The target, a bacterial TNase-like domain-containing protein: MYEYRATVDRIVDGDTVDFIVQLGFNISIKIRTRLAGVDTPERGHPDWGSATTLCRELLVEKALANDRNDMSVIIRTSKTGKYGRWIVHIDGVTDKLAERWPYKK

The starting binder, a nanobody (VHH): EVQLVESGGGLVQAGGSLRLSCAASGSTSGIIEQRWYRQAPGKQRELVASIDEDGGTTYVDSVKGRFTISRDNAENTLYLQMNSLKPEDTAVYYCWDLINLSGLRGYWGQGTQVTVSS

The site on the target combines helical residues (T53, R56, E57, L59, V60, L64), strand residues (V8, D9, I11, I20) and a loop (N69, D70, M71). At the start, the binder's E33 forms a salt bridge with target R56. Binder I32 and L98 also lean on R56, Y37 and W108 on L64, W96 on V60 and L64, and L98 and L104 on M71. Binder G106 and W108 hydrogen-bond to target N69.

Every structure and outcome here is computed, and none has been checked by experiment. Residues are numbered sequentially along each chain, not by an antibody scheme. All mutations are in the binder, and each mutant is built from and compared with the incumbent, the best design so far.

## Mutant 1

Q: What happens with R35L in CDR1 and R105K in CDR3?

A: The mutant is predicted to bind far worse. Binder R35 only grazes target E57 and V60, and R105 grazes N69, D70 and M71, yet the mutant cannot be placed reliably on the target. Such light contacts do not explain the loss.

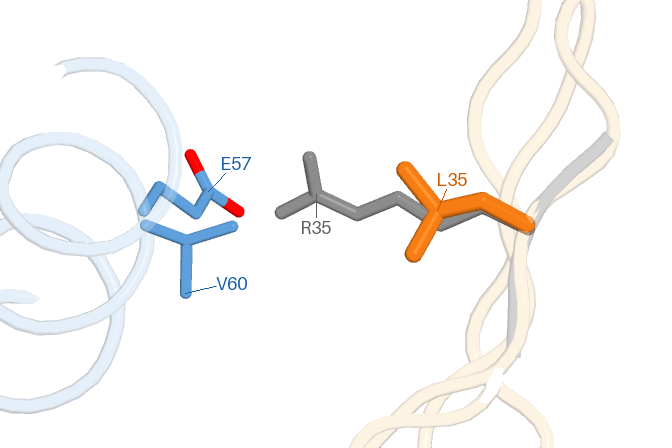
R35L near target E57 and V60, with the mutant overlaid on the earlier pose; in close-ups the old side chain is gray, the new one orange and the target blue. The close-ups each come from a single predicted structure, whose polar contacts are dashed; a bond that most other predictions lack is treated as absent in the text.

## Mutant 2

Q: How do E33Y and R35K, both in CDR1, fare?

A: Predicted binding is worse. Binder Y33 lies against target R56, E57 and V60 and hydrogen-bonds to E57, while K35 meets V60 and pairs with E61. However, the E33 salt bridge to R56 is gone, and binder I32 and L98 leave R56 too. The new contacts seem not to repay those losses.

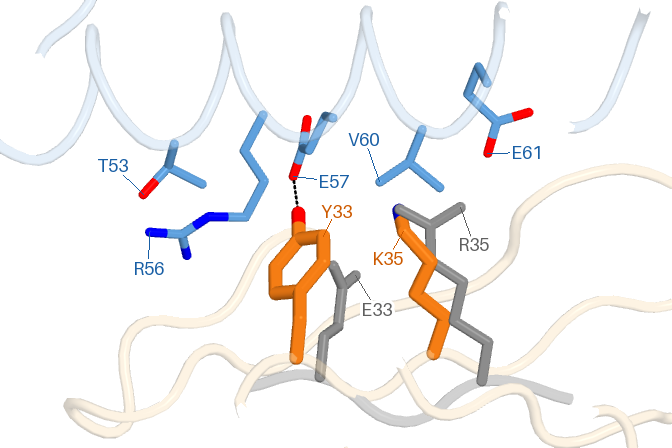
E33Y and R35K beside target R56, E57, V60 and E61.

## Mutant 3

Q: What comes of I32L in CDR1 with L98I in CDR3?

A: The pair is predicted to bind much worse, with no dependable binding arrangement. Both original residues rest on target R56, and L98 also on M71. The swaps only move a branch in each side chain, so shape may matter at one or both positions.

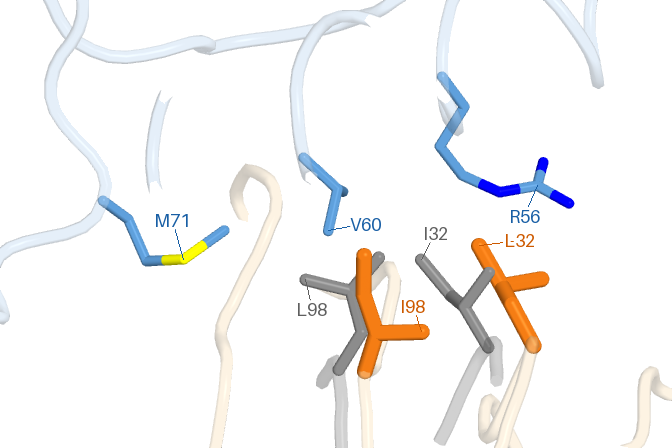
I32L and L98I with target R56, V60 and M71.

## Mutant 4

Q: What does T58K in CDR2 do?

A: It is predicted to bind about as well as the incumbent. Binder T58 has no lasting contact, whereas the longer, positive lysine reaches target E57 for a salt bridge. Binder Y37 loses target L64, which may offset the gain. The starting design remains the incumbent.

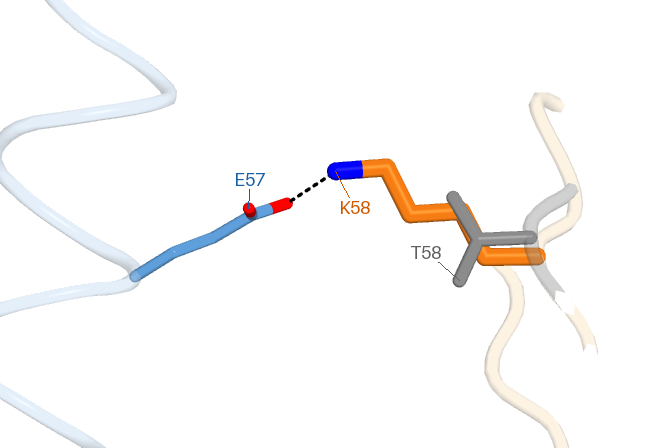
T58K beside target E57.

## Mutant 5

Q: What follows from I32T in CDR1 and S102G in CDR3?

A: This mutant is predicted to bind worse. The smaller, polar T32 only skims target R56, where isoleucine rested against it, and binder Y37 loses target L64. Position 102 brushes target D9 both before and after. The visible loss points toward I32T, though it is not tested alone.

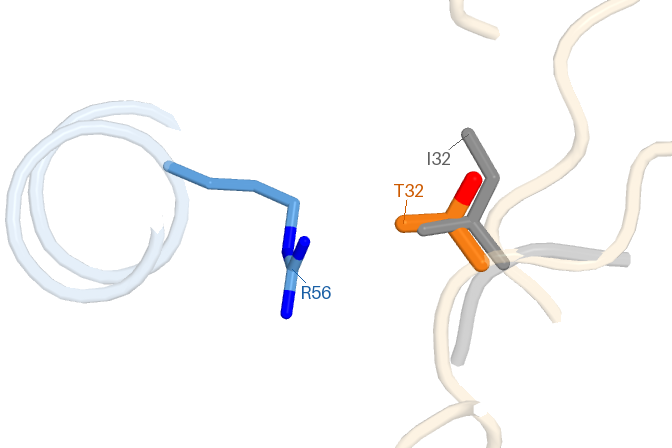
I32T beside target R56.

## Mutant 6

Q: How does S102G fare alongside G106H, both in CDR3?

A: The mutant is predicted to bind better and becomes the incumbent, carrying both mutations forward. Binder H106 keeps the backbone hydrogen bond with target N69, lies against that residue and bonds to the backbone of R68. G102 only brushes target D9 and I20, but the neighboring backbone gains hydrogen bonds, from binder G103 to D9 and from L104 to M71.

Binder I32, Y37 and W108 lose their respective contacts with target R56, L64 and N69. Glycine's flexibility may help the loop settle, but the credit belongs to the pair.

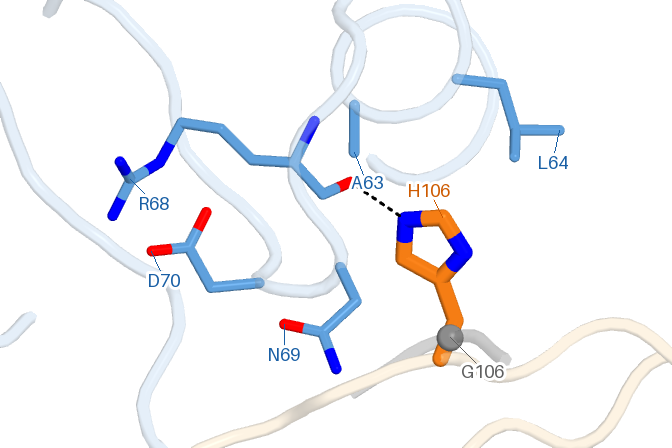
G106H among target L64, R68, N69 and D70.

## Mutant 7

Q: What is the effect of L98N and R105I in CDR3?

A: Far worse binding is predicted, and no trustworthy pose emerges. In the incumbent, L98 sits against target R56 and M71, and R105 hydrogen-bonds to N69. Asparagine is a poor substitute for a greasy side chain, and isoleucine's side chain cannot hydrogen-bond, so either could be responsible.

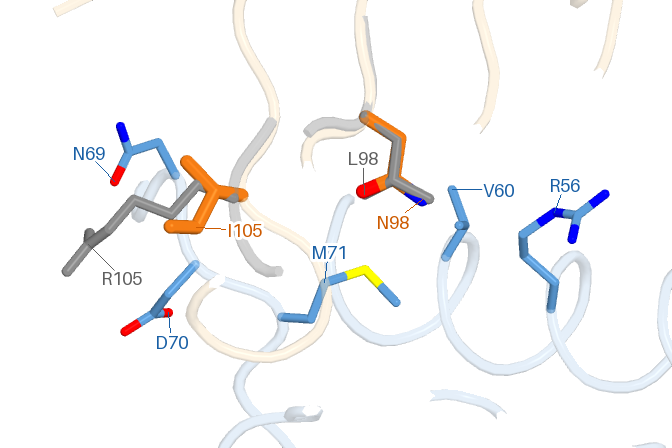
L98N and R105I overlaid on the earlier pose, near target R56, V60, N69 and M71.

## Mutant 8

Q: What does S29T in CDR1 do?

A: Predicted binding is essentially unchanged. Neither serine nor threonine holds a contact with the target, so the extra methyl group appears to have nothing to act on. The mutation is not kept.

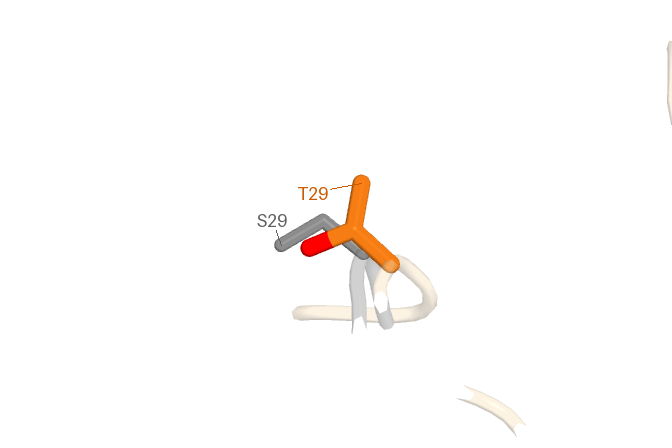
S29T, with no target residue close enough to draw.

## Mutant 9

Q: How do H106N and Y107H in CDR3 compare with the incumbent?

A: Together they are predicted to bind worse. Binder N106 still touches target N69 but lacks the histidine's hydrogen bonds to R68 and N69, and H107 gives up the tyrosine's faint contact with N69. Binder I32 regains target R56, but the backbone bonds from G103 to D9 and from L104 to M71 vanish, suggesting a less well seated loop.

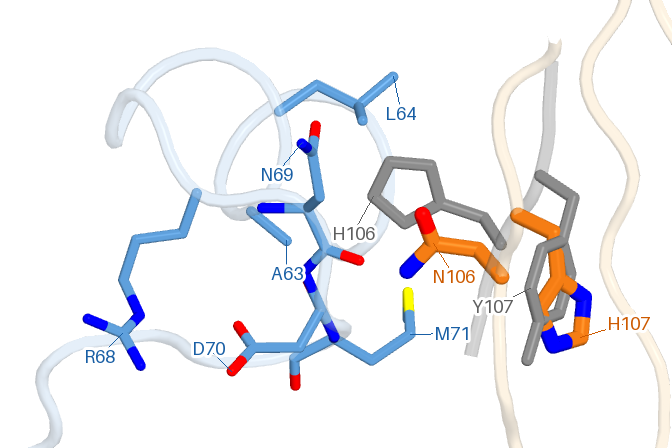
H106N and Y107H near target L64, R68, N69 and M71.

## Mutant 10

Q: What happens with L104W in CDR3?

A: It is predicted to bind better, and this mutant becomes the incumbent. Leucine touches target V8 and M71. Tryptophan keeps both and extends to I11, R56, L59 and V60, retaining the backbone bond with V8 though not with M71. Its broad ring plausibly fills a largely hydrophobic space between strand and helix that leucine only partly covers.

Binder H106 gains contact with target M71 and a hydrogen bond to N69. The gain comes despite lost contacts between binder L98 and R56, G103 and D9, and H106 and R68.

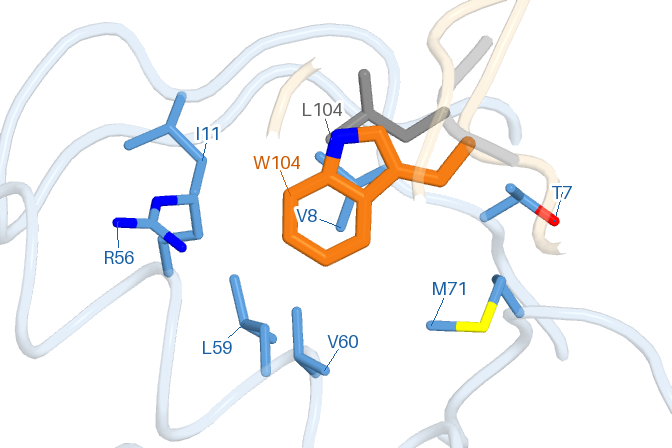
L104W among target V8, I11, R56, L59, V60 and M71.

## Mutant 11

Q: What comes of Q34M in CDR1 with G56N in CDR2?

A: The prediction is about level with the incumbent, which stays. Neither binder position engages the target before or after, consistent with the lack of effect.

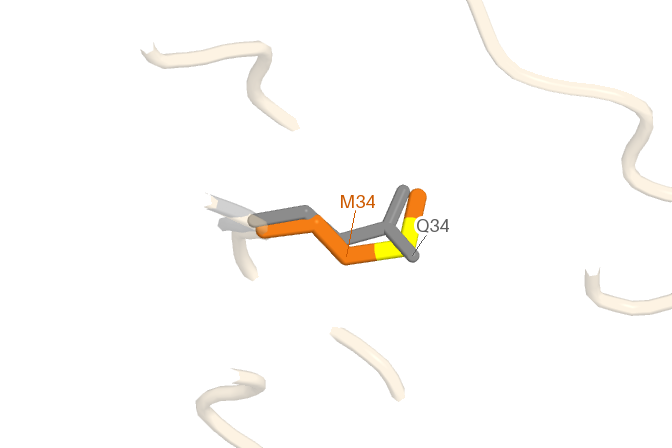
Q34M, with no target residue near enough to show.

## Mutant 12

Q: How do R35W in CDR1 and W96F in CDR3 fare?

A: The mutant is predicted to bind far worse and finds no convincing position on the target. Binder W96 covers target V60, L64 and M71, while R35 lightly touches V60 and L64. A smaller ring at 96 could leave a gap, and a bulky one at 35 could crowd the same patch.

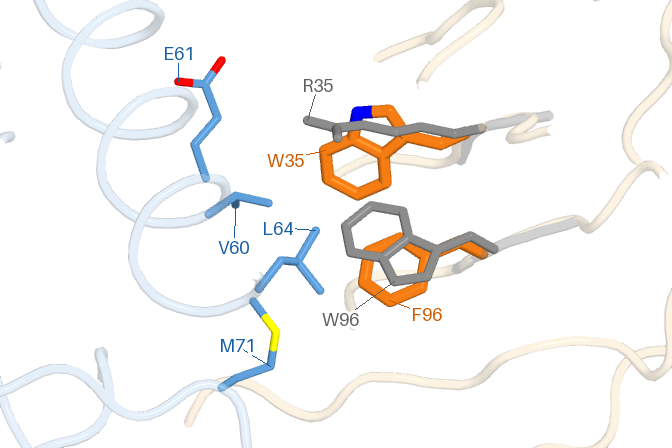
R35W and W96F by target V60, E61, L64 and M71.

## Mutant 13

Q: What does L98I in CDR3 do alone?

A: It is predicted to bind worse. Leucine rests on target M71, but isoleucine only grazes M71 and V60. Binder W104 loses target L59 and V60, though it gains a bond to the D9 backbone, and H106 loses its bond to N69. Binder R35 pairs with target E57, but E33 also comes near that like charge.

Branching closer to the backbone seems to disturb the fit of neighboring residues, which may also contribute in mutant 3.

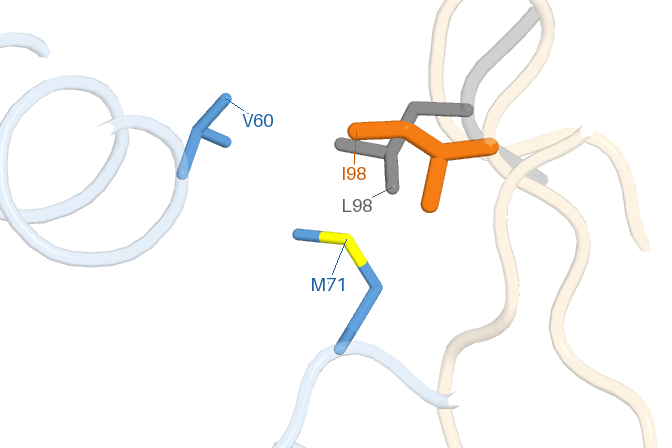
L98I beside target V60 and M71.

## Mutant 14

Q: What follows from W96K and H106Y in CDR3?

A: Predicted binding is much worse, and the binder shifts position. W96 had covered target V60, L64 and M71, and H106 had engaged N69 and M71, but neither replacement keeps a stable contact. A charged lysine is a likely mismatch for that hydrophobic patch, although the tyrosine may share the blame.

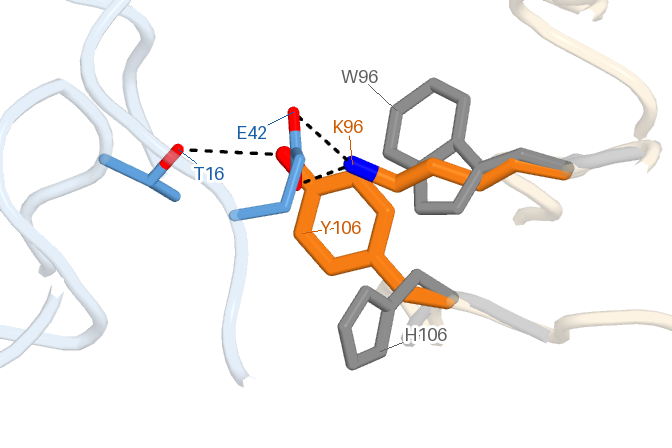
W96K and H106Y near target T16 and E42, with the earlier binder overlaid on the new pose.

## Mutant 15

Q: How does T58K in CDR2 fare with H106N in CDR3?

A: This combination is predicted to bind better and takes over as the incumbent. Binder K58 lies along target E57 and forms a salt bridge with it. N106 keeps contact with target M71 but loses the hydrogen bond to N69.

The salt bridge is a plausible contributor, yet T58K alone was neutral in mutant 4, and H106N was part of a loss in mutant 9. Both of those lacked W104, so context may matter, and neither mutation earns sole credit.

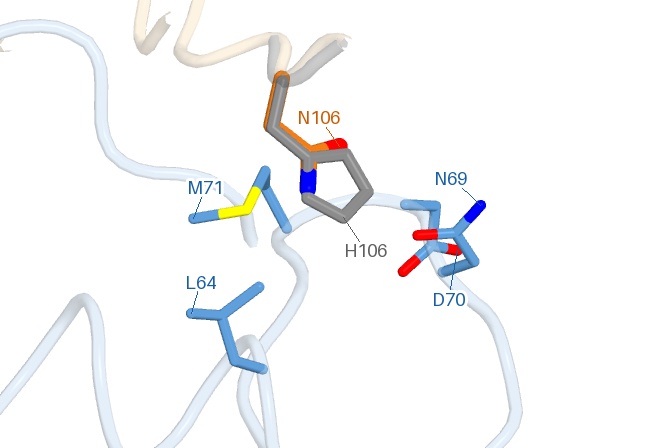
H106N near target L64, N69, D70 and M71.

## Mutant 16

Q: What is the effect of L98N and W104H in CDR3?

A: The mutant is predicted to bind far worse, without a reliable pose. Binder L98 touches target M71, and W104 spans V8, I11, R56, L59, V60 and M71. Both replacements are more polar and histidine is smaller than tryptophan, so they probably suit this greasy surface poorly.

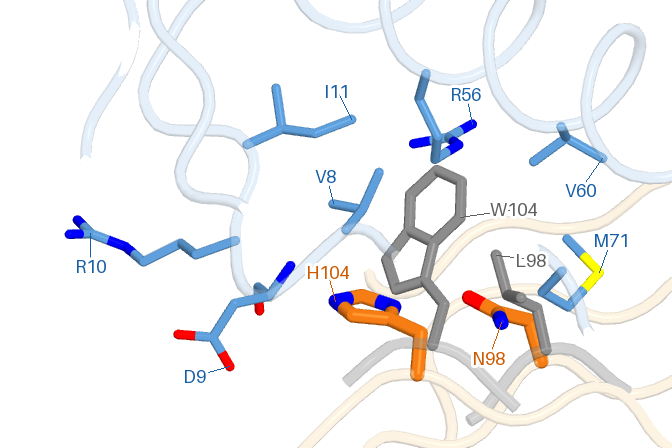
L98N and W104H overlaid on the earlier pose, near target V8, I11, R56, V60 and M71.

## Mutant 17

Q: What happens with K58R in CDR2 and W104V in CDR3?

A: Much worse binding is predicted. Binder R58 preserves the salt bridge with target E57, though not the lysine's close packing. V104 touches target V8 and M71 and bonds to their backbones, but cannot reach I11, R56, L59 or V60. Binder W96 and N106 also lose M71.

New contacts from binder L98 to target R56 and V60, and a backbone bond from N106 to N69, do not compensate. Losing the large ring is the likelier cause, in keeping with mutant 10.

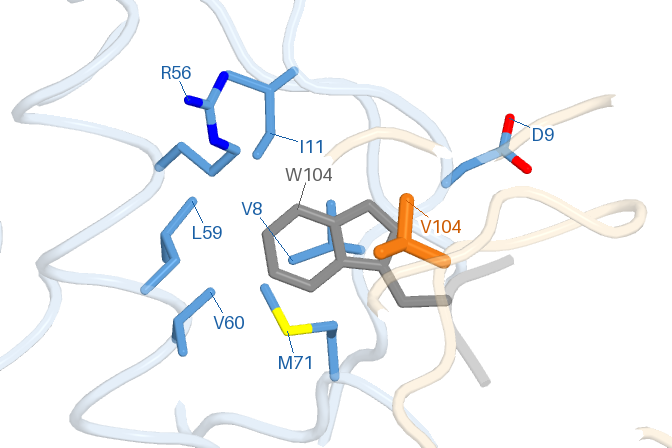
W104V among target V8, I11, R56, L59, V60 and M71.

## What the target wants

The best design overall is mutant 15, which is predicted to bind far better than the start and has a confidently modelled interface. It differs from the start by T58K, S102G, L104W and G106N.

Its sequence: EVQLVESGGGLVQAGGSLRLSCAASGSTSGIIEQRWYRQAPGKQRELVASIDEDGGTKYVDSVKGRFTISRDNAENTLYLQMNSLKPEDTAVYYCWDLINLGGWRNYWGQGTQVTVSS

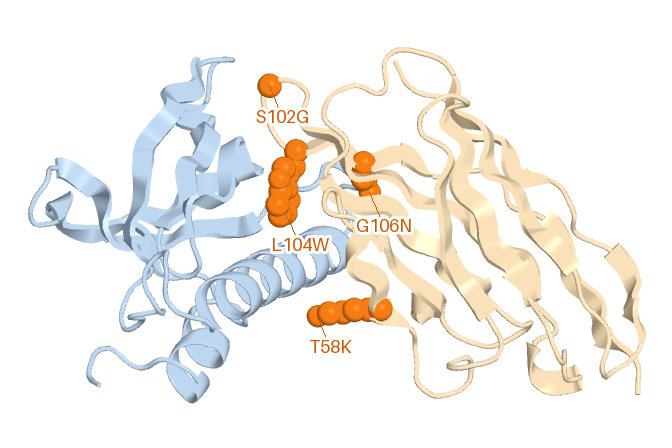
The final complex, with the target pale blue, the binder pale orange and the side chains that differ from the start as orange spheres.

The predictions favor a hydrophobic center supplied by CDR3. Binder position 104 does best with tryptophan, which spans target strand and helix while its backbone bonds to V8. W96 covers target V60, L64 and M71, and position 98 prefers leucine to isoleucine against M71. N106 also meets M71, with the flexible G102 earlier in the loop.

Around that center they favor complementary polar groups: acidic binder E33 and D52 against target R56, basic K58 against E57, and N100 hydrogen-bonding to the D9 backbone.

The changes to avoid are smaller or more polar residues at binder 96, 98 and 104, and loss of the acid at 33, though most of this evidence comes from paired mutations. Binder R35 and R105 also deserve caution, since every mutant replacing either is predicted to bind worse. The changes tried away from the interface, at binder 29, 34 and 56, bring no predicted benefit.